# Fitting a nanobody to an RNA-binding protein

The target is an RNA-binding protein, or possibly one domain of it, from an unclassified member of Candidatus Omnitrophota.

Target sequence: MPIIIDGWNLIRSGESDIDDIEEESIESAKKLISYLKTFQETHKDAITVVFDSSREYLDLNHDNNTALSVVPARNADEYIKKYVDEIPERQRRNLRVVSSDNDIYYYAKKSYAAPIKSEEFWHKLKFKPNRHNKLKP

Starting nanobody: QVQLVESGGGLVQAGGSLRLSCAASGIKGPIDNEAWYRQDPGKQRALVARIFPFDVQNYDDSVKGRFTISRDNAKNTVHLQMNSLKPEDTAVYYCNAPLFGGISAYWGQGTQVTVSS

Co-folded model of the target and the binder:
Amino acid sequence: MPIIIDGWNLIRSGESDIDDIEEESIESAKKLISYLKTFQETHKDAITVVFDSSREYLDLNHDNNTALSVVPARNADEYIKKYVDEIPERQRRNLRVVSSDNDIYYYAKKSYAAPIKSEEFWHKLKFKPNRHNKLKP
Amino acid sequence: QVQLVESGGGLVQAGGSLRLSCAASGIKGPIDNEAWYRQDPGKQRALVARIFPFDVQNYDDSVKGRFTISRDNAKNTVHLQMNSLKPEDTAVYYCNAPLFGGISAYWGQGTQVTVSS
């Protein structure tokens, strides 16, 4: 099931596990990518994460494993809304849209996609199935 | 099944131009991104250019201003316009296309670009 993520919104959300003091840094983006790759070890989901940035994130897309796409967009809100719009309506129910920004969240909802609050998605990223070890992420 | 067929490579003099094409078939739904990679002998493939949905483009610094990636959605074809070619651009160029909703990525078989002095 495809997932599209509002990158900076997820990083700065209240349940975020990223303690980077430099907001919207390449290092915080790399840390989020690490969480997403770990999530994909147990979830066969294609992920697109969109960062509202003028920076290029070539290093984040350099490997040959393409189940995770990192998009440097000028306007992440606009990019995500267009992405939803381009999916045929009957297929949108399979698209999960991760953001706690109300504009994106309710846009996805009214478009019959499956919006997820960023805080809720962090609970999924932190979950460690089949591990009873209390050691941390 | 997804197939990627590259074309447009060849031998060209420095300062010349080539246009690479990657025709894709079997792709369903939106395409997350498509890319051109290059491979030098004995090295790993390196990203040259990537195009995301809605014409968002990204380039390796060594080709900015000289190469342009574009997509023809009607033909499911991605192009790399290579201008002001240098001998250092000599490599095998590969097309890459991940699939929307899938975890697989597909590669073409590569096309040789040779730039002579």

The site on the target includes a helical face (Y79, K82, Y83, E86) with I87 just beyond it, a strand running from L68 to P72, and the preceding loop around T66. Target P2 and K44 to A46 form an adjoining patch.

All structures and outcomes here are computed predictions rather than measurements, and real binding may differ. Each variant is made from, and compared with, the parent sequence, meaning the best design so far. Edits are always in the binder, and target residues are marked as such.

## The helical face, strand and loop

Q: What does F54H+A105G, in CDR2 and CDR3, do?

A: It is disfavored by the calculation and dropped. Binder F54 lies against target Y79, K82, Y83 and E86, and binder A105 against target T66. Both edits remove nonpolar surface, but the variant cannot be placed reliably, and neither edit can be blamed alone.

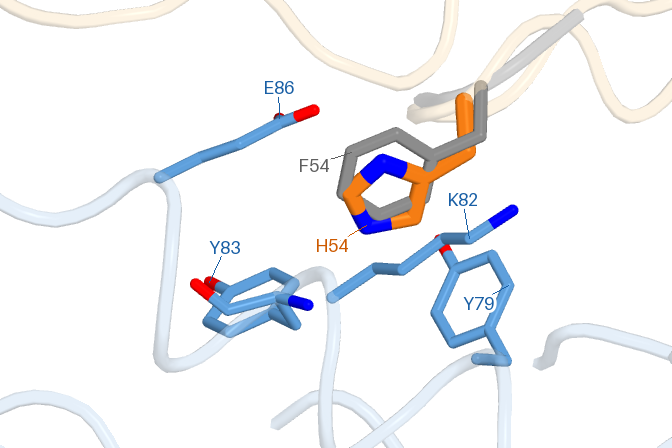
F54H beside target Y79, K82, Y83 and E86, with the old side chain gray, the new one orange and target residues blue. Only one of the repeated predictions is pictured each time, with dashes for its possible hydrogen bonds; some don't hold up in repeat predictions, and the text doesn't count them.

Q: What about N33E in CDR1?

A: It scores below the parent sequence, which stays. Binder N33 hydrogen-bonds to target S69 on the strand. Glutamate adds length and negative charge, but its position is too uncertain for contacts to explain the result.

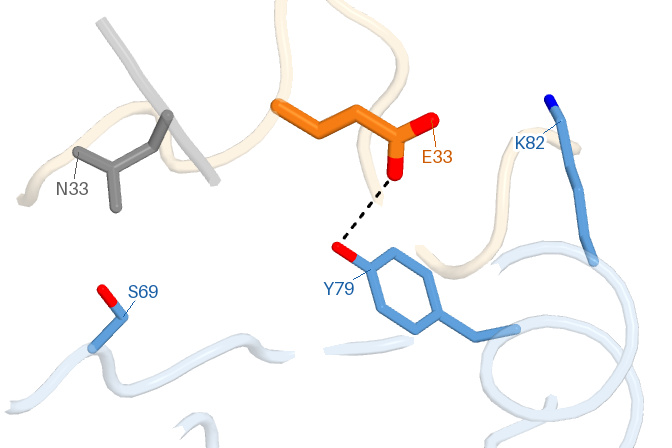
N33E with target S69, Y79 and K82.

Q: How does A105S fare?

A: It is predicted to be beneficial and is carried forward. Serine keeps alanine's contact with target T66 and adds a hydrogen bond to it, a plausible source of the gain. Binder V56 also picks up target P72.

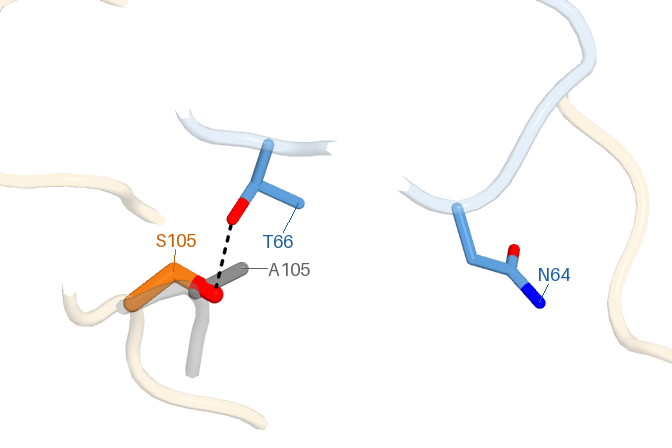
A105S with target N64 and T66.

Q: What happens along the strand with N33M+F52W?

A: Computed binding goes down sharply, and both edits are discarded. In the parent sequence, N33 bonds to target S69 and F52 covers target V70 and V71. Losing a polar partner or crowding the strand could be responsible, but no dependable binding arrangement emerges.

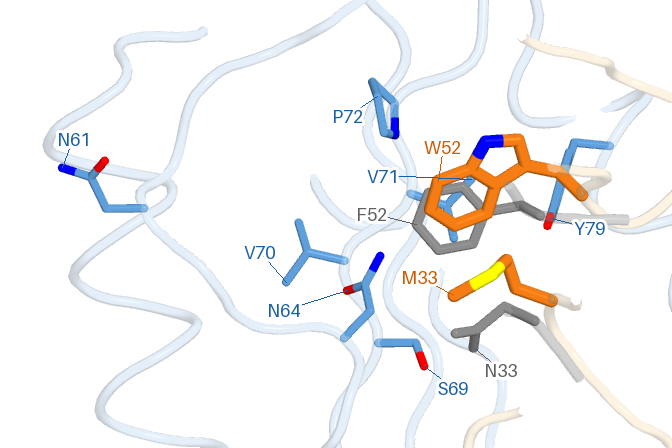
N33M+F52W near target S69, V70, V71 and P72.

Q: How does F54D+I103M compare?

A: It scores far below the parent sequence and is set aside. Aspartate would put a negative charge near target E86 in place of a ring, while methionine replaces a branched side chain touching target K44, D45 and A67. The variant's placement is uncertain, so either edit may contribute.

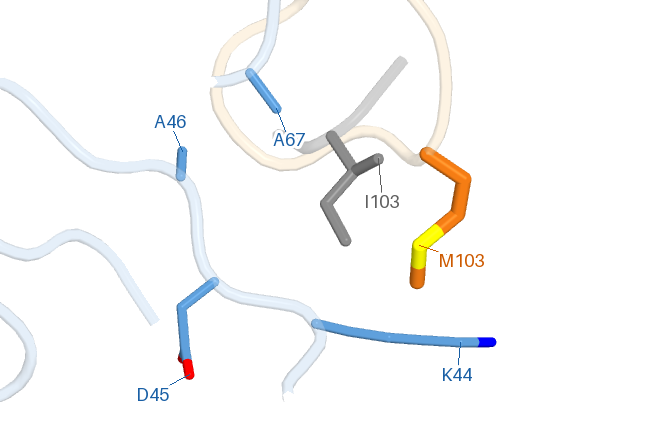
I103M, overlaid on the parent sequence's pose, with target K44, D45, A46 and A67.

Q: What follows from P98K+I103T in CDR3?

A: The pair is predicted to strengthen binding and joins the parent sequence. Binder P98 only grazes target T66, whereas lysine hydrogen-bonds to its backbone. The smaller T103 keeps target A67 but gives up target K44 and D45, and binder D32 gains a hydrogen bond to target S69. The new bonds may outweigh the lost packing.

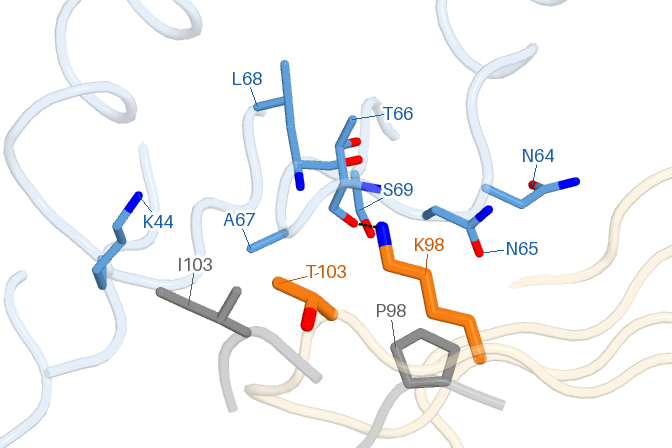
P98K+I103T with target K44 and N64 through S69.

## The binder's loops around target Y83, S69 and A46

Q: What does removing a side chain with F54G do?

A: It is strongly disfavored by the calculation, so F54 stays. The ring's broad contact with the helix shrinks to a faint touch on target K82. The binder shifts, picking up target Y57, N64 and P88 while its F52 loses target P72. This suggests that the ring anchors the binder's orientation.

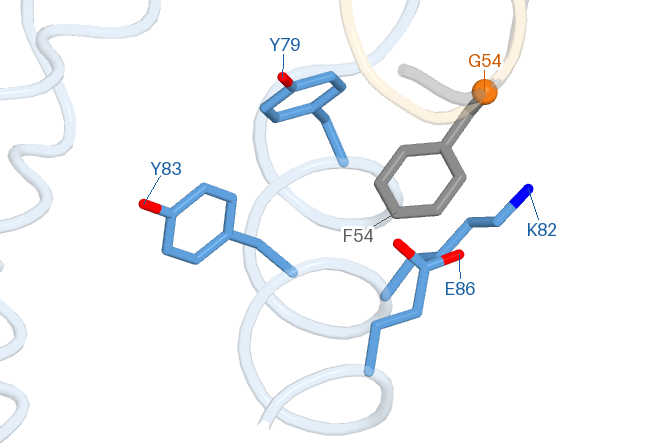
F54G with target Y79, K82, Y83 and E86.

Q: And shortening one with D32A?

A: Computed binding goes down, and the edit is left behind. Alanine cannot keep aspartate's hydrogen bond to target S69. Binder K98 also loses its bond to target T66, and binder F100 leaves target I87. New contacts with target D59, including a salt bridge from binder R50, apparently do not compensate.

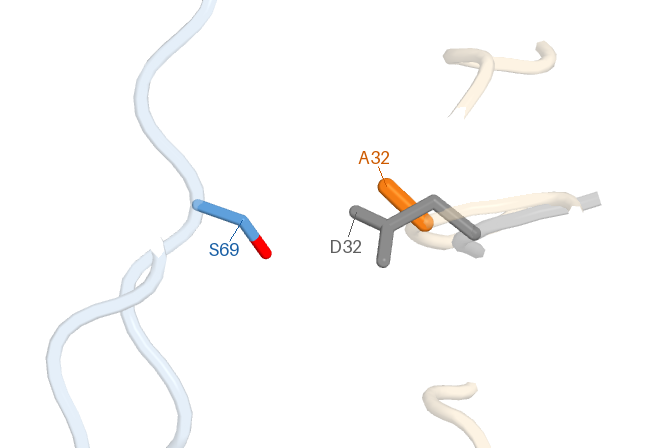
D32A with target S69.

Q: What does N33E do in the current parent sequence?

A: It is predicted to strengthen binding greatly and is kept. Here N33 hardly reaches target S69, and the longer glutamate forms a hydrogen bond to it. Binder D32 leaves that serine and rests on target Y83, binder P30 meets target I87, and binder T103 replaces K98 in bonding to target T66.

This same edit is disfavored without A105S, P98K and I103T. Perhaps K98 offsets the new charge, though no variant isolates that. An edit's value depends on the sequence around it.

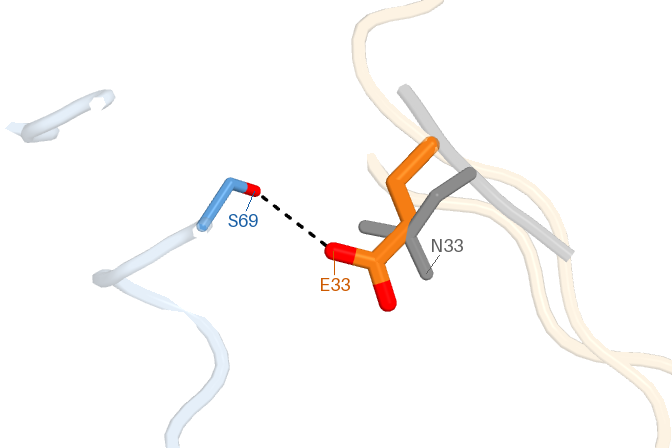
N33E with target S69.

Q: How does G102T in CDR3 fare?

A: It is predicted to be neutral and is not adopted. Glycine skims target A46, T66 and A67, and threonine skims only the first, so there seems little to gain or lose.

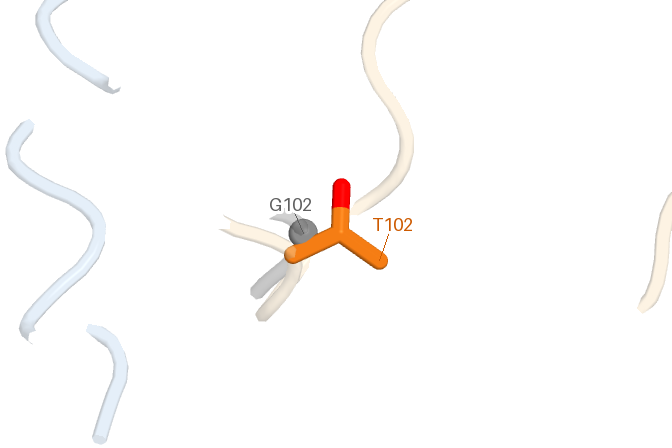
G102T, with no target residue near enough to draw.

Q: What does adding a hydroxyl through F54Y do?

A: It is predicted to be deleterious, and phenylalanine remains. Tyrosine meets the same helix residues and adds hydrogen bonds to the backbone of target K82 and Y83, so the contacts do not explain the loss. Stripping water from the hydroxyl may cost more than those bonds return.

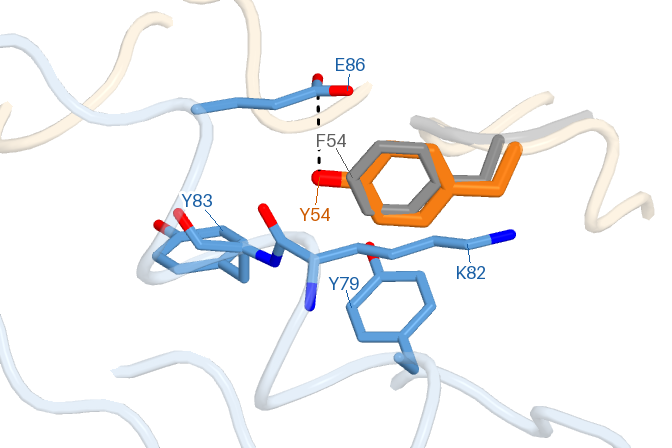
F54Y with target Y79, K82, Y83 and E86.

Q: How does the nonpolar swap E33L compare?

A: It scores below the parent sequence, which keeps E33. Leucine's side chain cannot hydrogen-bond to target S69 and only brushes it. Binder K98 trades bonds to the backbone of target N65 and L68 for bonds to target T66 and S69, seemingly an inadequate replacement.

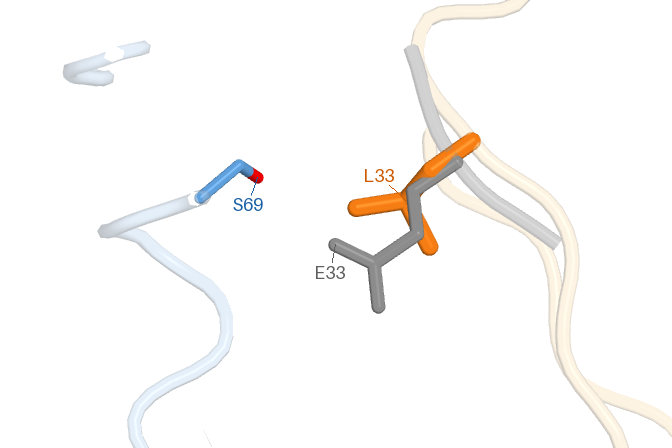
E33L with target S69.

## The helical face and its surroundings

Q: What comes of P30V+D32I+P53L+G102E?

A: Computed binding goes up, and all four edits are carried forward. Binder V30 keeps target I87, and I32 stays against target Y83 without aspartate's hydrogen bond. Where P53 scarcely meets target Y79, leucine spreads over target Y79, Y83 and E86. Binder E102 only skims target A46, while K98 gains target S69 and T103 gains target A46. Fuller nonpolar cover of the helix may explain the gain, but the credit belongs to the set.

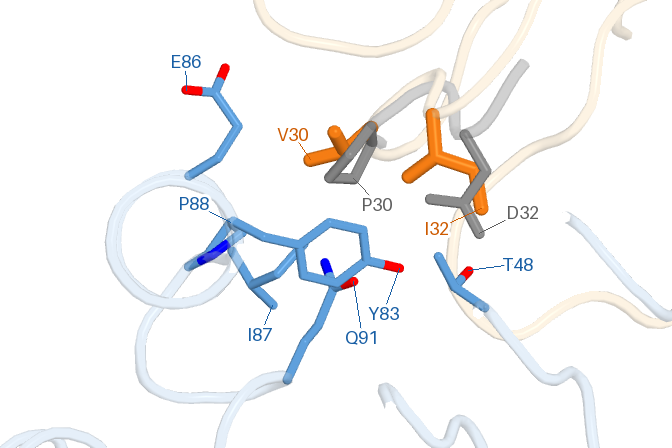
P30V+D32I with target T48, Y83, E86, I87, P88 and Q91.

Q: What does F52Q do at the strand?

A: It scores about level with the parent sequence, so F52 stays. The ring lies across target V70, V71 and P72. Glutamine keeps target V71 and hydrogen-bonds to the backbone of target V70, while the backbone of binder L53 bonds to target Y79. Polar contacts appear to make up for lost packing.

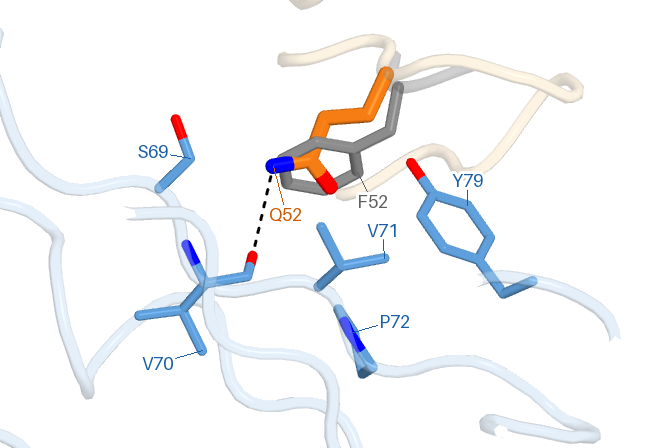
F52Q with target S69 through P72 and Y79.

Q: What about G101R in CDR3?

A: Computed binding is essentially unchanged, and glycine is retained. Arginine settles against target P2, which glycine only grazes, but binder K98 loses its bond to target S69. The two effects may cancel.

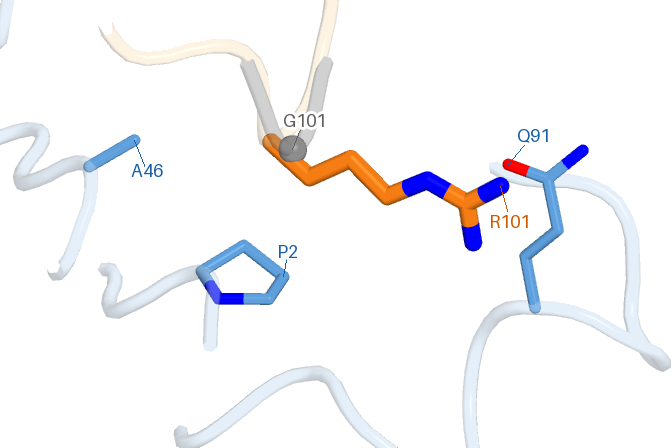
G101R with target P2, A46 and Q91.

Q: How does V30F+F54Y+E102N+S105G fare?

A: It is predicted to weaken binding greatly and is discarded. Binder F30 reaches target E86 as well as I87, and N102 remains marginal. Binder Y54 again bonds to the helix backbone but stops packing against target Y83, and G105 loses target T66. Elsewhere, binder L53 loses target E86 and K98 loses target L68, although T103 gains a backbone bond to target A67. F54Y is disfavored alone and probably contributes, but the other edits' shares are unknown.

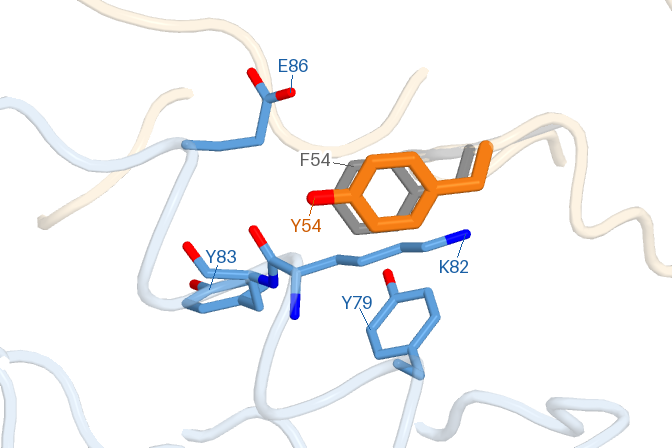
F54Y with target Y79, K82, Y83 and E86.

## The whole interface

The best design carries P30V+D32I+N33E+P53L+P98K+G102E+I103T+A105S. It scores far above the starting nanobody, and its interface is predicted with confidence.

Final sequence: QVQLVESGGGLVQAGGSLRLSCAASGIKGVIIEEAWYRQDPGKQRALVARIFLFDVQNYDDSVKGRFTISRDNAKNTVHLQMNSLKPEDTAVYYCNAKLFGETSSYWGQGTQVTVSS

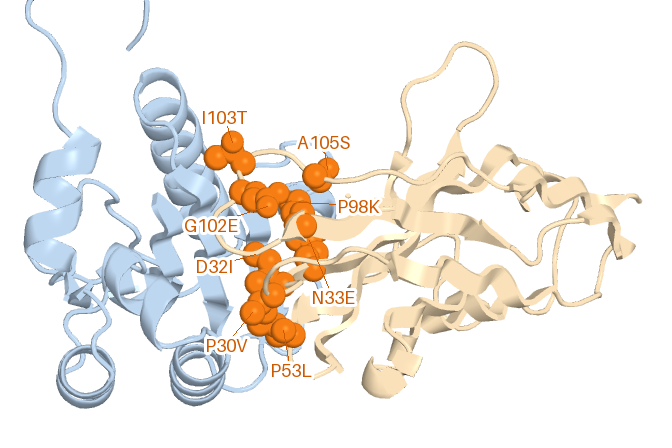
The final complex, with the target pale blue, the binder pale orange and side chains that differ from the start as orange spheres.

On the target's helical face and neighboring I87, the predictions favor nonpolar cover. Binder F54 is central, accompanied by V30, I32 and L53, which are supported only as a group, and by the unedited V56 and F100.

Along the target's strand and loop, they favor polar partners: binder E33 for target S69, K98 reaching the target backbone, and the small hydroxyl-bearing T103 and S105 beside target T66. E33 is favored only once those CDR3 edits are present. Binder position 52 accepts phenylalanine or glutamine, and positions 101 and 102 appear tolerant.

The predictions argue against shrinking binder F54 or adding a hydroxyl to it, and against a nonpolar side chain at binder position 33. Extra hydrogen bonds alone do not guarantee better computed binding.